# Antibody Fv design against DNA topoisomerase 2-binding protein 1

Target, from primate DNA topoisomerase 2-binding protein 1: GPLGSEAQSEKEEAPKPLHKVVVCVSKKLSKKQSELNGIAASLGADYRWSFDETVTHFIYQGRPNDTNREYKSVKERGVHIVSEHWLLDCAQECKHLPESLYPHTYNPK

Starting Fv, numbered sequentially along each chain: VH: QVQLVQSGAEVKKPGSSVKVSCKASGGTYTILGVSWVRQAPGQGLEWMGGINLYLGIVNYAQKFQGRVTITADESTSTAYMELSSLRSEDTAVYYCARAIIFIGLASFWGQGTLVTVSS VL: DIQMTQSPSSLSASVGDRVTITCRASQSIKKNLNWYQQKPGKAPKLLIYAAKYLQSGVPSRFSGSGSGTDFTLTISSLQPEDFATYYCQQGYSSPRTFGQGTKVEIK

In silico complex, binder last:
């Protein structure tokens, strides 16, 4: 039988695509925060409404050397800074897609 | 798993139009992006365009701009590609593919639709 | 438009051989390079995305590498079912573009 929670069967289910990911959606994208947090949770990620030291992925859209105070603070921490399109494509494919394909300067047009 | 089922083969005369359908079936996934790619006999793959339903954006390769129209009907999970002013060199197999539109990746492909343009 | 050039256009190899196919982009596409396999009469099938990640269900003998403009698809030990045409495709910018294809024939 299971050895504990869902991980106790001898044949474990694969981890959800974004397990161990902690997302924080920029306040610049405030109208989308609830939707994007929900998408992240559906893929096994945790989320934060405000940036803190537990965040691994900051969802942002802007320029490479953006003057936005939130962005500059987050950039100093060295976490992944990705466009929302990373999260949307991960959800569509149910996969942890490479962050480097979705820089915060990403323009899908 | 999601399957993409395309409409059947067509024989068309030069100057006419063709509209190929691509229906998602067999799964629970919502199609948010579809690309159209064609392949002339004995030739390679040629991207024609794609639709991103999340952003409401359609992009076309310049070669087809003005002749191709790509649309989708979310209620029926069906995408469409219409190519007008057909010529003999438009004879090809036309594929739809479920696209990860934001990175241009075609993860699942339809079976293809042969369109033959002849007099 | 970003041109994708594959090399070679065709090759013949024996079962068990290591096969290498290269793909060059006319400008940097970073790692946004995908590989597809197509068998006669069939739709293309995704093998590798983002230069090196195997699509689910693809055998581990397939691998990809590269970044920027130069990319490689490797089949470590060619099998009879690997007889096909292989295409690279950049997903970096619109319009998406494919290489001209590499036909792999088994001796």
């Amino acid at each position: 039988g299971p050895l504990g929670s869902e991980a106790q069967s001898e044949k474990e289910e694969a981890p959800k695509p974004l397990h161990k990911v902690v997302v924080c959606v920029s306040k610049k994208l405030s109208k989308k925060q609830s939707e994007l947090n929900g998408i992240a949770a559906s893929l096994g990620a945790d989320y934060r409404w405000s940036f803190d030291e537990t965040v691994t992925h900051f969802i942002y859209q802007g320029r490479p050397n953006d003057t936005n105070r939130e962005y500059k603070s987050v950039k100093e921490r060295g976490v992944h800074i990705v466009s929302e399109h990373w999260l949307l494509d991960c959800a569509q494919e149910c996969k942890h897609l490479p962050e480097s394909l979705y820089p915060h300067t990403y323009n899908p047009k | 798993q999601v399957q993409l089922v395309q409409s059947g083969a067509e024989v068309k005369k030069p100057g006419s139009s063709v509209k190929v359908s691509c229906k998602a079936s067999g799964g629970t996934y919502t199609i948010l992006g579809v690309s159209w790619v064609r392949q002339a006999p004995g030739q390679g793959l040629e991207w024609m365009g794609g639709i991103n339903l999340y952003l409401g954006i359609v992009n076309y390769a310049q070669k087809f701009q003005g002749r191709v129209t790509i649309t989708a009907d979310e209620s029926t999970s069906t995408a469409y590609m219409e190519l007008s002013s057909l010529r003999s060199e438009d004879t090809a197999v036309y594929y739809c593919a479920r696209a990860i539109i934001f990175i241009g990746l075609a993860s699942f492909w339809g079976q293809g639709t042969l369109v033959t343009v002849s007099s | 438009d970003i041109q994708m050039t594959q090399s070679p256009s065709s090759l013949s190899a024996s079962v068990g051989d290591r096969v290498t196919i290269t793909c060059r982009a006319s400008q940097s596409i970073k790692k946004n390079l995908n590989w597809y396999q197509q068998k006669p009469g069939k739709a293309p099938k995704l093998l590798i995305y983002a230069a090196k990640y195997l699509q689910s269900g693809v055998p581990s003998r397939f691998s990809g590498s590269g970044s920027g403009t130069d990319f490689t698809l490797t089949i470590s030990s060619l099998q009879p079912e690997d007889f096909a045409t292989y295409y690279c495709q950049q997903g970096y910018s619109s319009p998406r573009t494919f290489g001209q294809g590499t036909k792999v024939e088994i001796k």

All structures and binding outcomes below come from computation, and none was measured in an experiment.

## Mutant 1

Heavy I100->N was paired with light A50->M. In CDR-H3, I100 had packed against target D89, E93 and L97, while A50 in CDR-L2 met target P98 and L101.

Predicted affinity fell, and the starting Fv remained the working design. The mutant could not be placed reliably. A polar group at heavy 100 or extra length at light 50 may have disturbed the packing.

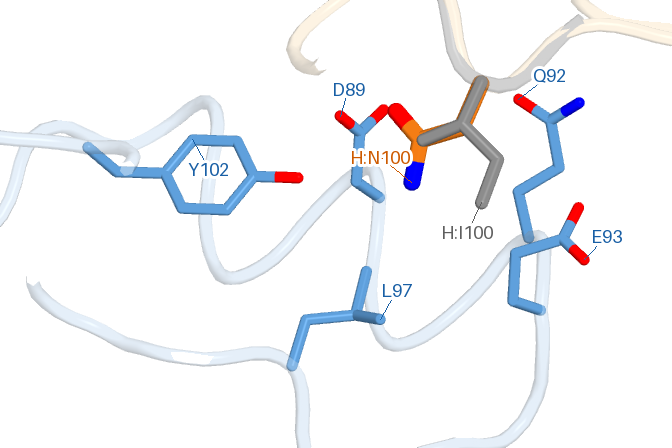
Heavy I100->N overlaid on the earlier pose near target D89, E93 and L97, with the old side chain gray, the new one orange and target residues blue. Only one of the repeated predictions is pictured each time, with dashes for its possible hydrogen bonds; a bond that most other predictions lack is treated as absent in the text.

## Mutant 2

The mutations were heavy Y54->I, I100->Y and F102->L. Y54 in CDR-H2 had touched target L88, and I100 target D89, E93 and L97. F102 had lain against target H85, L88, D89, Y106 and P108, with a backbone hydrogen bond to Y106.

The set was expected to hurt and was dropped. No dependable pose emerged, so blame could not be divided among the three.

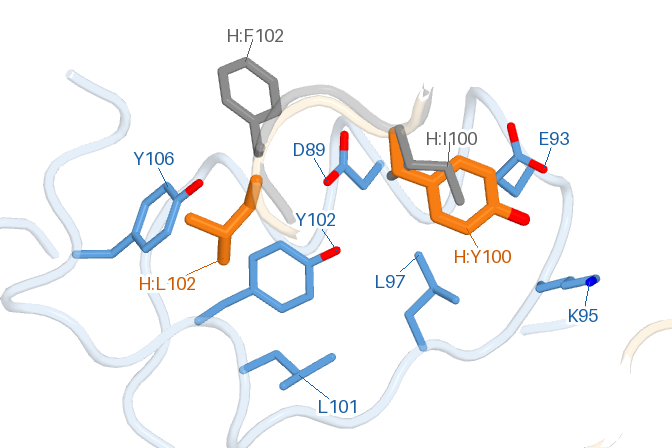
Heavy F102->L and I100->Y overlaid on the earlier pose near target D89, E93, L97 and Y106.

## Mutant 3

Heavy L32->K changed a CDR-H1 residue that had packed on target Q92.

Predicted affinity rose, making this the working design. In a shifted pose, heavy K32 and G33 formed backbone hydrogen bonds to target Q92, and heavy R98 packed against it. Heavy F102 left target L88 and D89, and light N32 left target L101. Since the new bonds involved backbone, lysine probably helped by reseating the loop.

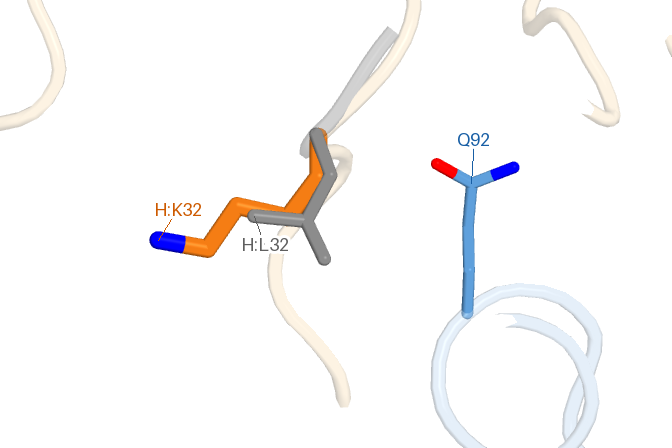
Heavy L32->K beside target Q92, with the old binder overlaid on the new pose.

## Mutant 4

Heavy I100->Y was tested alone. The isoleucine had been resting on target D89 and E93.

Predicted affinity fell sharply, and the mutation was discarded. With no trustworthy pose, the likeliest explanation was too little room for a ring, which may also have affected mutant 2.

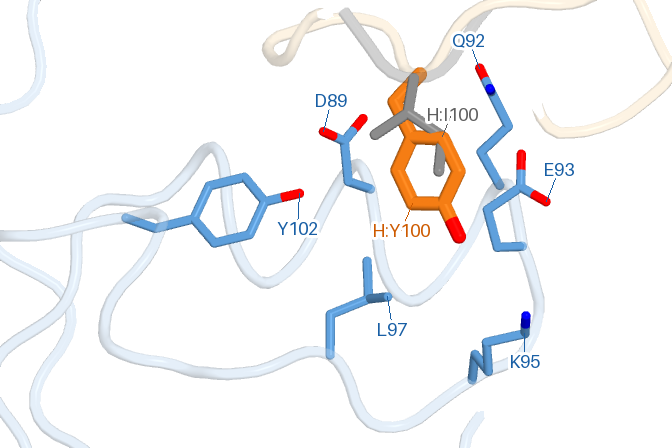
Heavy I100->Y near target D89, E93 and L97.

## Mutant 5

Heavy R98->L and F102->Y accompanied light A50->V. R98 had salt-bridged target E10 and E93 and packed on Q92 and E93. F102 had touched target Y102 and Y106, and A50 target L101.

Expected to reduce affinity, the combination was set aside. As the pose moved, heavy L98 only grazed target Q92 and E93. The new tyrosine met target Y106, N107 and P108, and light V50 kept target L101. Heavy Y54 gained contacts with target E84 and H85, but the lost salt bridges plausibly mattered more.

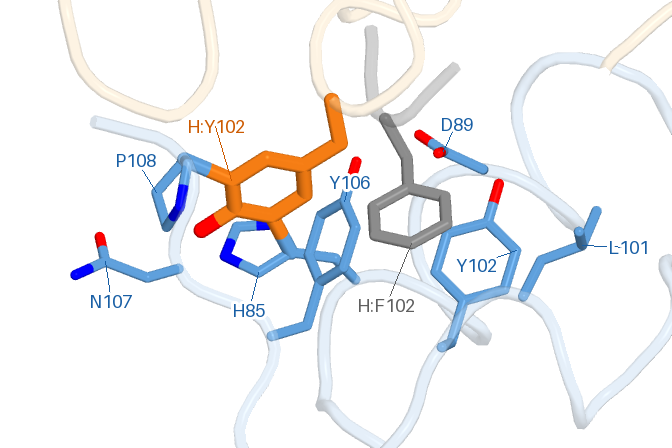
Heavy F102->Y near target Y106, N107 and P108.

## Mutant 6

This mutant combined heavy Y54->F and F108->H with light S56->E. Y54 had packed on target L88 and hydrogen-bonded to its backbone. F108 had covered target Q8, S9 and E10, while S56 brushed target K95.

Predicted affinity declined, leaving the working design unchanged. Heavy F54 moved to target Q92, and neither heavy H108 nor light E56 held a lasting contact. The shift also broke the heavy K32 and G33 bonds to target Q92, perhaps because the tyrosine hydroxyl had steadied the pose.

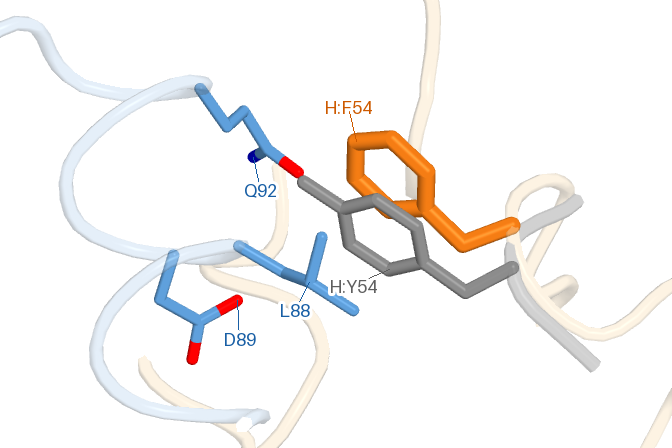
Heavy Y54->F near target L88, D89 and Q92.

## Mutant 7

Heavy I31->Y came with heavy S107->N. I31 had scarcely reached target Q92, and S107 had hydrogen-bonded to target E93.

The pair was expected to hurt and was not kept. Both replacements reproduced the old contacts. The pose shifted, taking heavy G33 and R98 off target Q92 while heavy I101 and F102 gained contacts. This exchange did not clearly explain the decline.

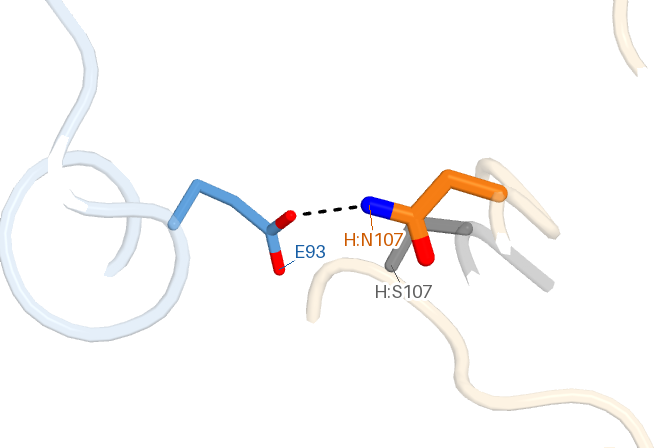
Heavy S107->N beside target E93.

## Mutant 8

Heavy Y54->G and F108->W altered the tyrosine bonded to target L88 and the ring lying on target Q8, S9 and E10.

Predicted affinity dropped, so neither was retained. Neither new residue engaged the target steadily. In the altered pose, heavy Y29 lost target C94, and heavy K32 and G33 lost their bonds to target Q92. Removing the Y54 ring may have loosened neighboring CDR-H1.

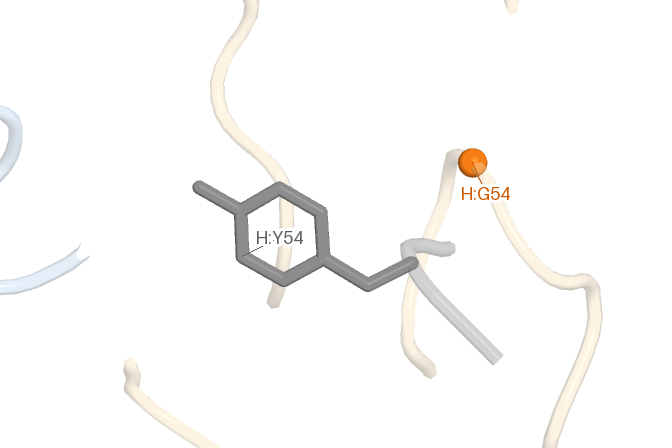
Heavy Y54->G with the old binder overlaid on the new pose and no target residue near enough to draw.

## Mutant 9

Heavy R98->T and F108->K were joined by light A50->W. R98 had paired with target E10 and E93, F108 had contacted target Q8 through E10, and A50 had touched target L101.

The trio was expected to reduce affinity greatly and was rejected. Its placement was uncertain. Lost charge pairing and crowding by tryptophan were both possible causes.

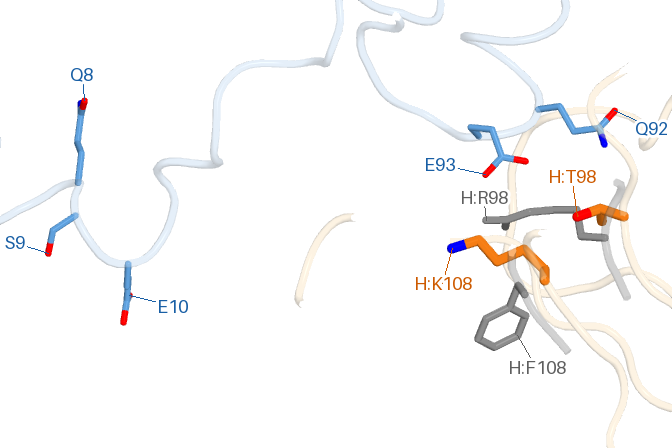
Heavy R98->T and F108->K near target Q8, S9, E10, Q92 and E93.

## Mutant 10

Heavy I101->L was combined with light Y53->L. I101 had only skimmed target D89, whereas Y53 packed on target P98.

Predicted affinity fell, and the working design stood. Heavy L101 found no stable partner. Light L53 still met target P98, but the pose moved and light A50 lost target L101. A flat ring may suit this patch better than a branched chain.

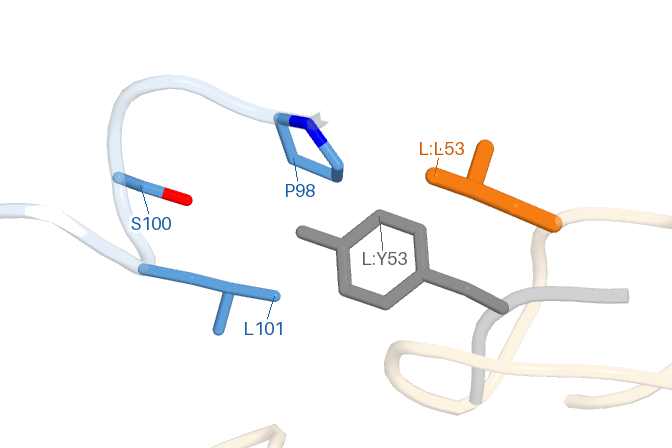
Light Y53->L near target P98, S100 and L101.

## Mutant 11

Heavy I100->P and I103->L both lay in CDR-H3. I100 had touched target D89 and E93, while I103 had no consistent contact.

The pair was expected to enhance affinity and became the working design. Heavy P100 kept target E93, and heavy L103 reached target L101 and Y102. Heavy I101 and F102 gained backbone bonds to target D89, and F102 regained target L88, although heavy G33, L55 and R98 each lost a contact. Proline may have stiffened a useful loop shape, but leucine's packing could equally have contributed.

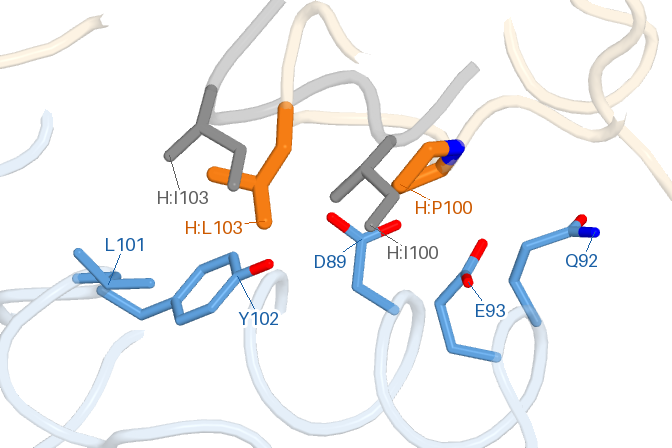
Heavy I100->P and I103->L near target D89, E93, L101 and Y102.

## Mutant 12

Heavy L55->Y was made alongside light Y53->F and Q55->E. L55 in CDR-H2 had lacked a steady partner. Y53 had packed on target P98 and L101 and hydrogen-bonded to S100, and Q55 had hydrogen-bonded to target K95.

Predicted affinity rose, and all three entered the working design. With a shift in pose, heavy Y55 packed on target P108 and K109, and light E55 salt-bridged target K95. Light F53 preserved the packing without the hydrogen bond. Added surface and charge pairing were plausible contributors, though neither was isolated.

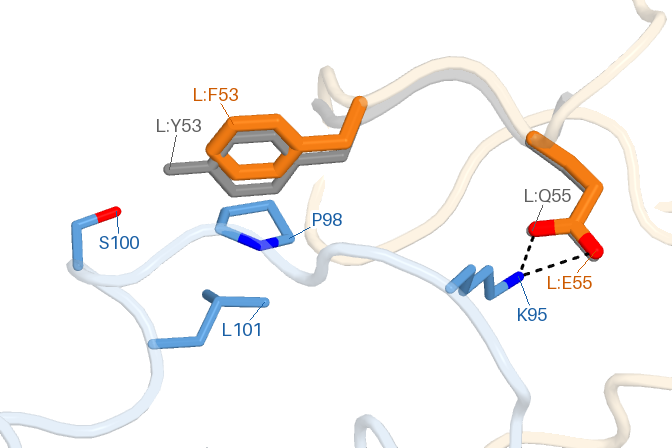
Light Y53->F and Q55->E near target K95, P98, S100 and L101.

## Mutant 13

Heavy Y55->F and R98->S changed the tyrosine on target P108 and K109 and the arginine salt-bridged to target E93.

Predicted affinity fell steeply, and both were abandoned. Heavy F55 touched target L88 instead, and heavy S98 hydrogen-bonded to target E93. Heavy Y29 lost a bond to target S42. As in mutants 5 and 9, removing the arginine's charge was a likely cost.

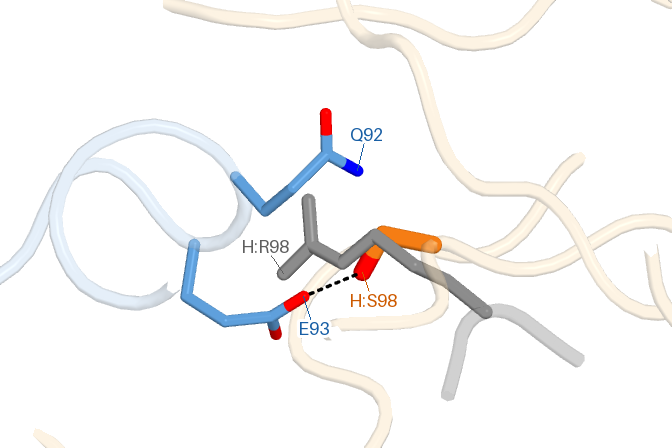
Heavy R98->S near target Q92 and E93.

## Mutant 14

Heavy P100->I, a reversion, accompanied light K31->Y in CDR-L1. P100 had rested on target E93, and K31 had made no lasting contact.

These mutations were expected to hurt and were not adopted. Heavy I100 recovered target D89, and light Y31 packed on target L101 and bonded to its backbone. Despite further new hydrogen bonds, heavy Y29 lost target S42, heavy Y55 lost target P108, and light Y49 lost target L97. The gains apparently did not offset these losses.

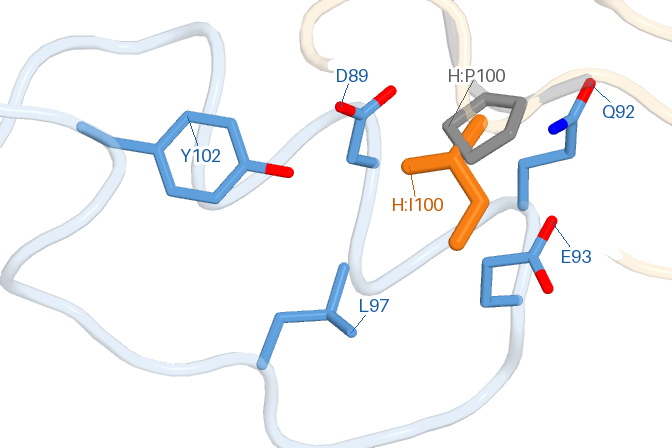
Heavy P100->I near target D89, E93 and L97.

## Mutant 15

Heavy A99->L was paired with light K31->Y. A99 had formed a backbone hydrogen bond to target Q92, while K31 had no regular partner.

A large fall in predicted affinity ruled the pair out. Light Y31 again met target L101, but heavy L99 hardly touched target Q92 and E93. The pose shifted, and the heavy Y29, K32 and Y55 contacts with target S42, Q92 and P108, respectively, disappeared. Leucine may have been too bulky to let the backbone approach.

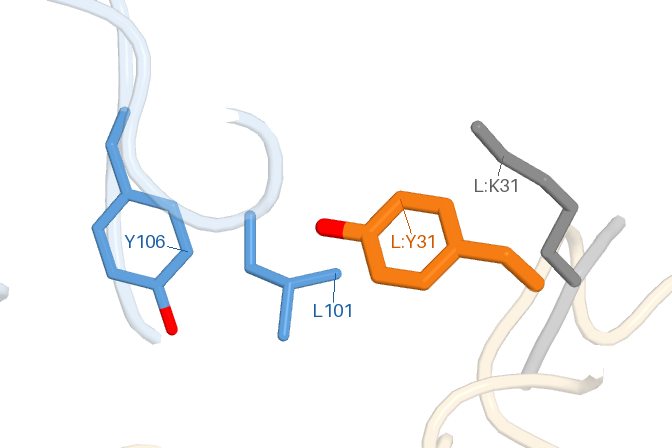
Light K31->Y near target L101 and Y106.

## What the target wants

Mutant 12 was the best design, with a confidently modelled interface and much higher predicted affinity than the start. It carried heavy L32->K, L55->Y, I100->P and I103->L, plus light Y53->F and Q55->E.

Final sequence: VH: QVQLVQSGAEVKKPGSSVKVSCKASGGTYTIKGVSWVRQAPGQGLEWMGGINLYYGIVNYAQKFQGRVTITADESTSTAYMELSSLRSEDTAVYYCARAPIFLGLASFWGQGTLVTVSS VL: DIQMTQSPSSLSASVGDRVTITCRASQSIKKNLNWYQQKPGKAPKLLIYAAKFLESGVPSRFSGSGSGTDFTLTISSLQPEDFATYYCQQGYSSPRTFGQGTKVEIK

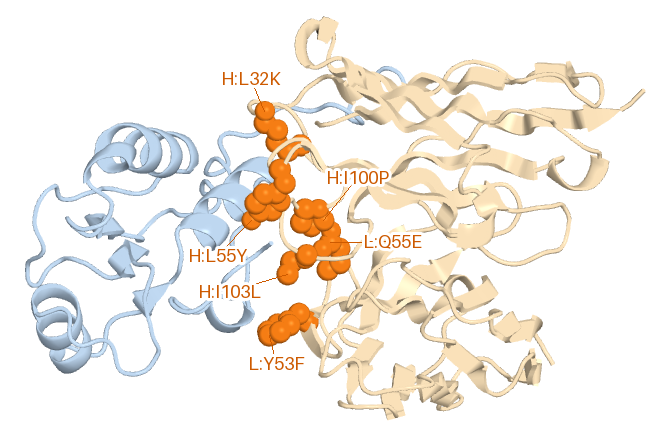
The final complex, with the target pale blue, the binder pale orange and side chains changed from the start as orange spheres.

The predictions favored backbone hydrogen bonds to a target helix, from heavy K32 and A99 to Q92 and from heavy I101 and F102 to D89. Compact residues suited heavy 99 and 100. Target E93 was best served by heavy R98 and S107, and target K95 by an acidic light E55.

Around this polar center, the predictions favored aromatic packing: heavy F102 across target H85, L88, Y106 and P108, heavy Y54 on L88, heavy Y55 on P108 and K109, and heavy Y29 on A91. Light Y49, A50 and F53 covered the target's L97, P98 and L101 patch, with heavy L103 on neighboring target Y102.

The clearest thing to avoid was tyrosine at heavy 100. Replacing heavy R98, Y54 or F108, enlarging heavy A99 or light A50, and putting tyrosine at light 31 also accompanied lower predicted affinity, though always alongside other mutations.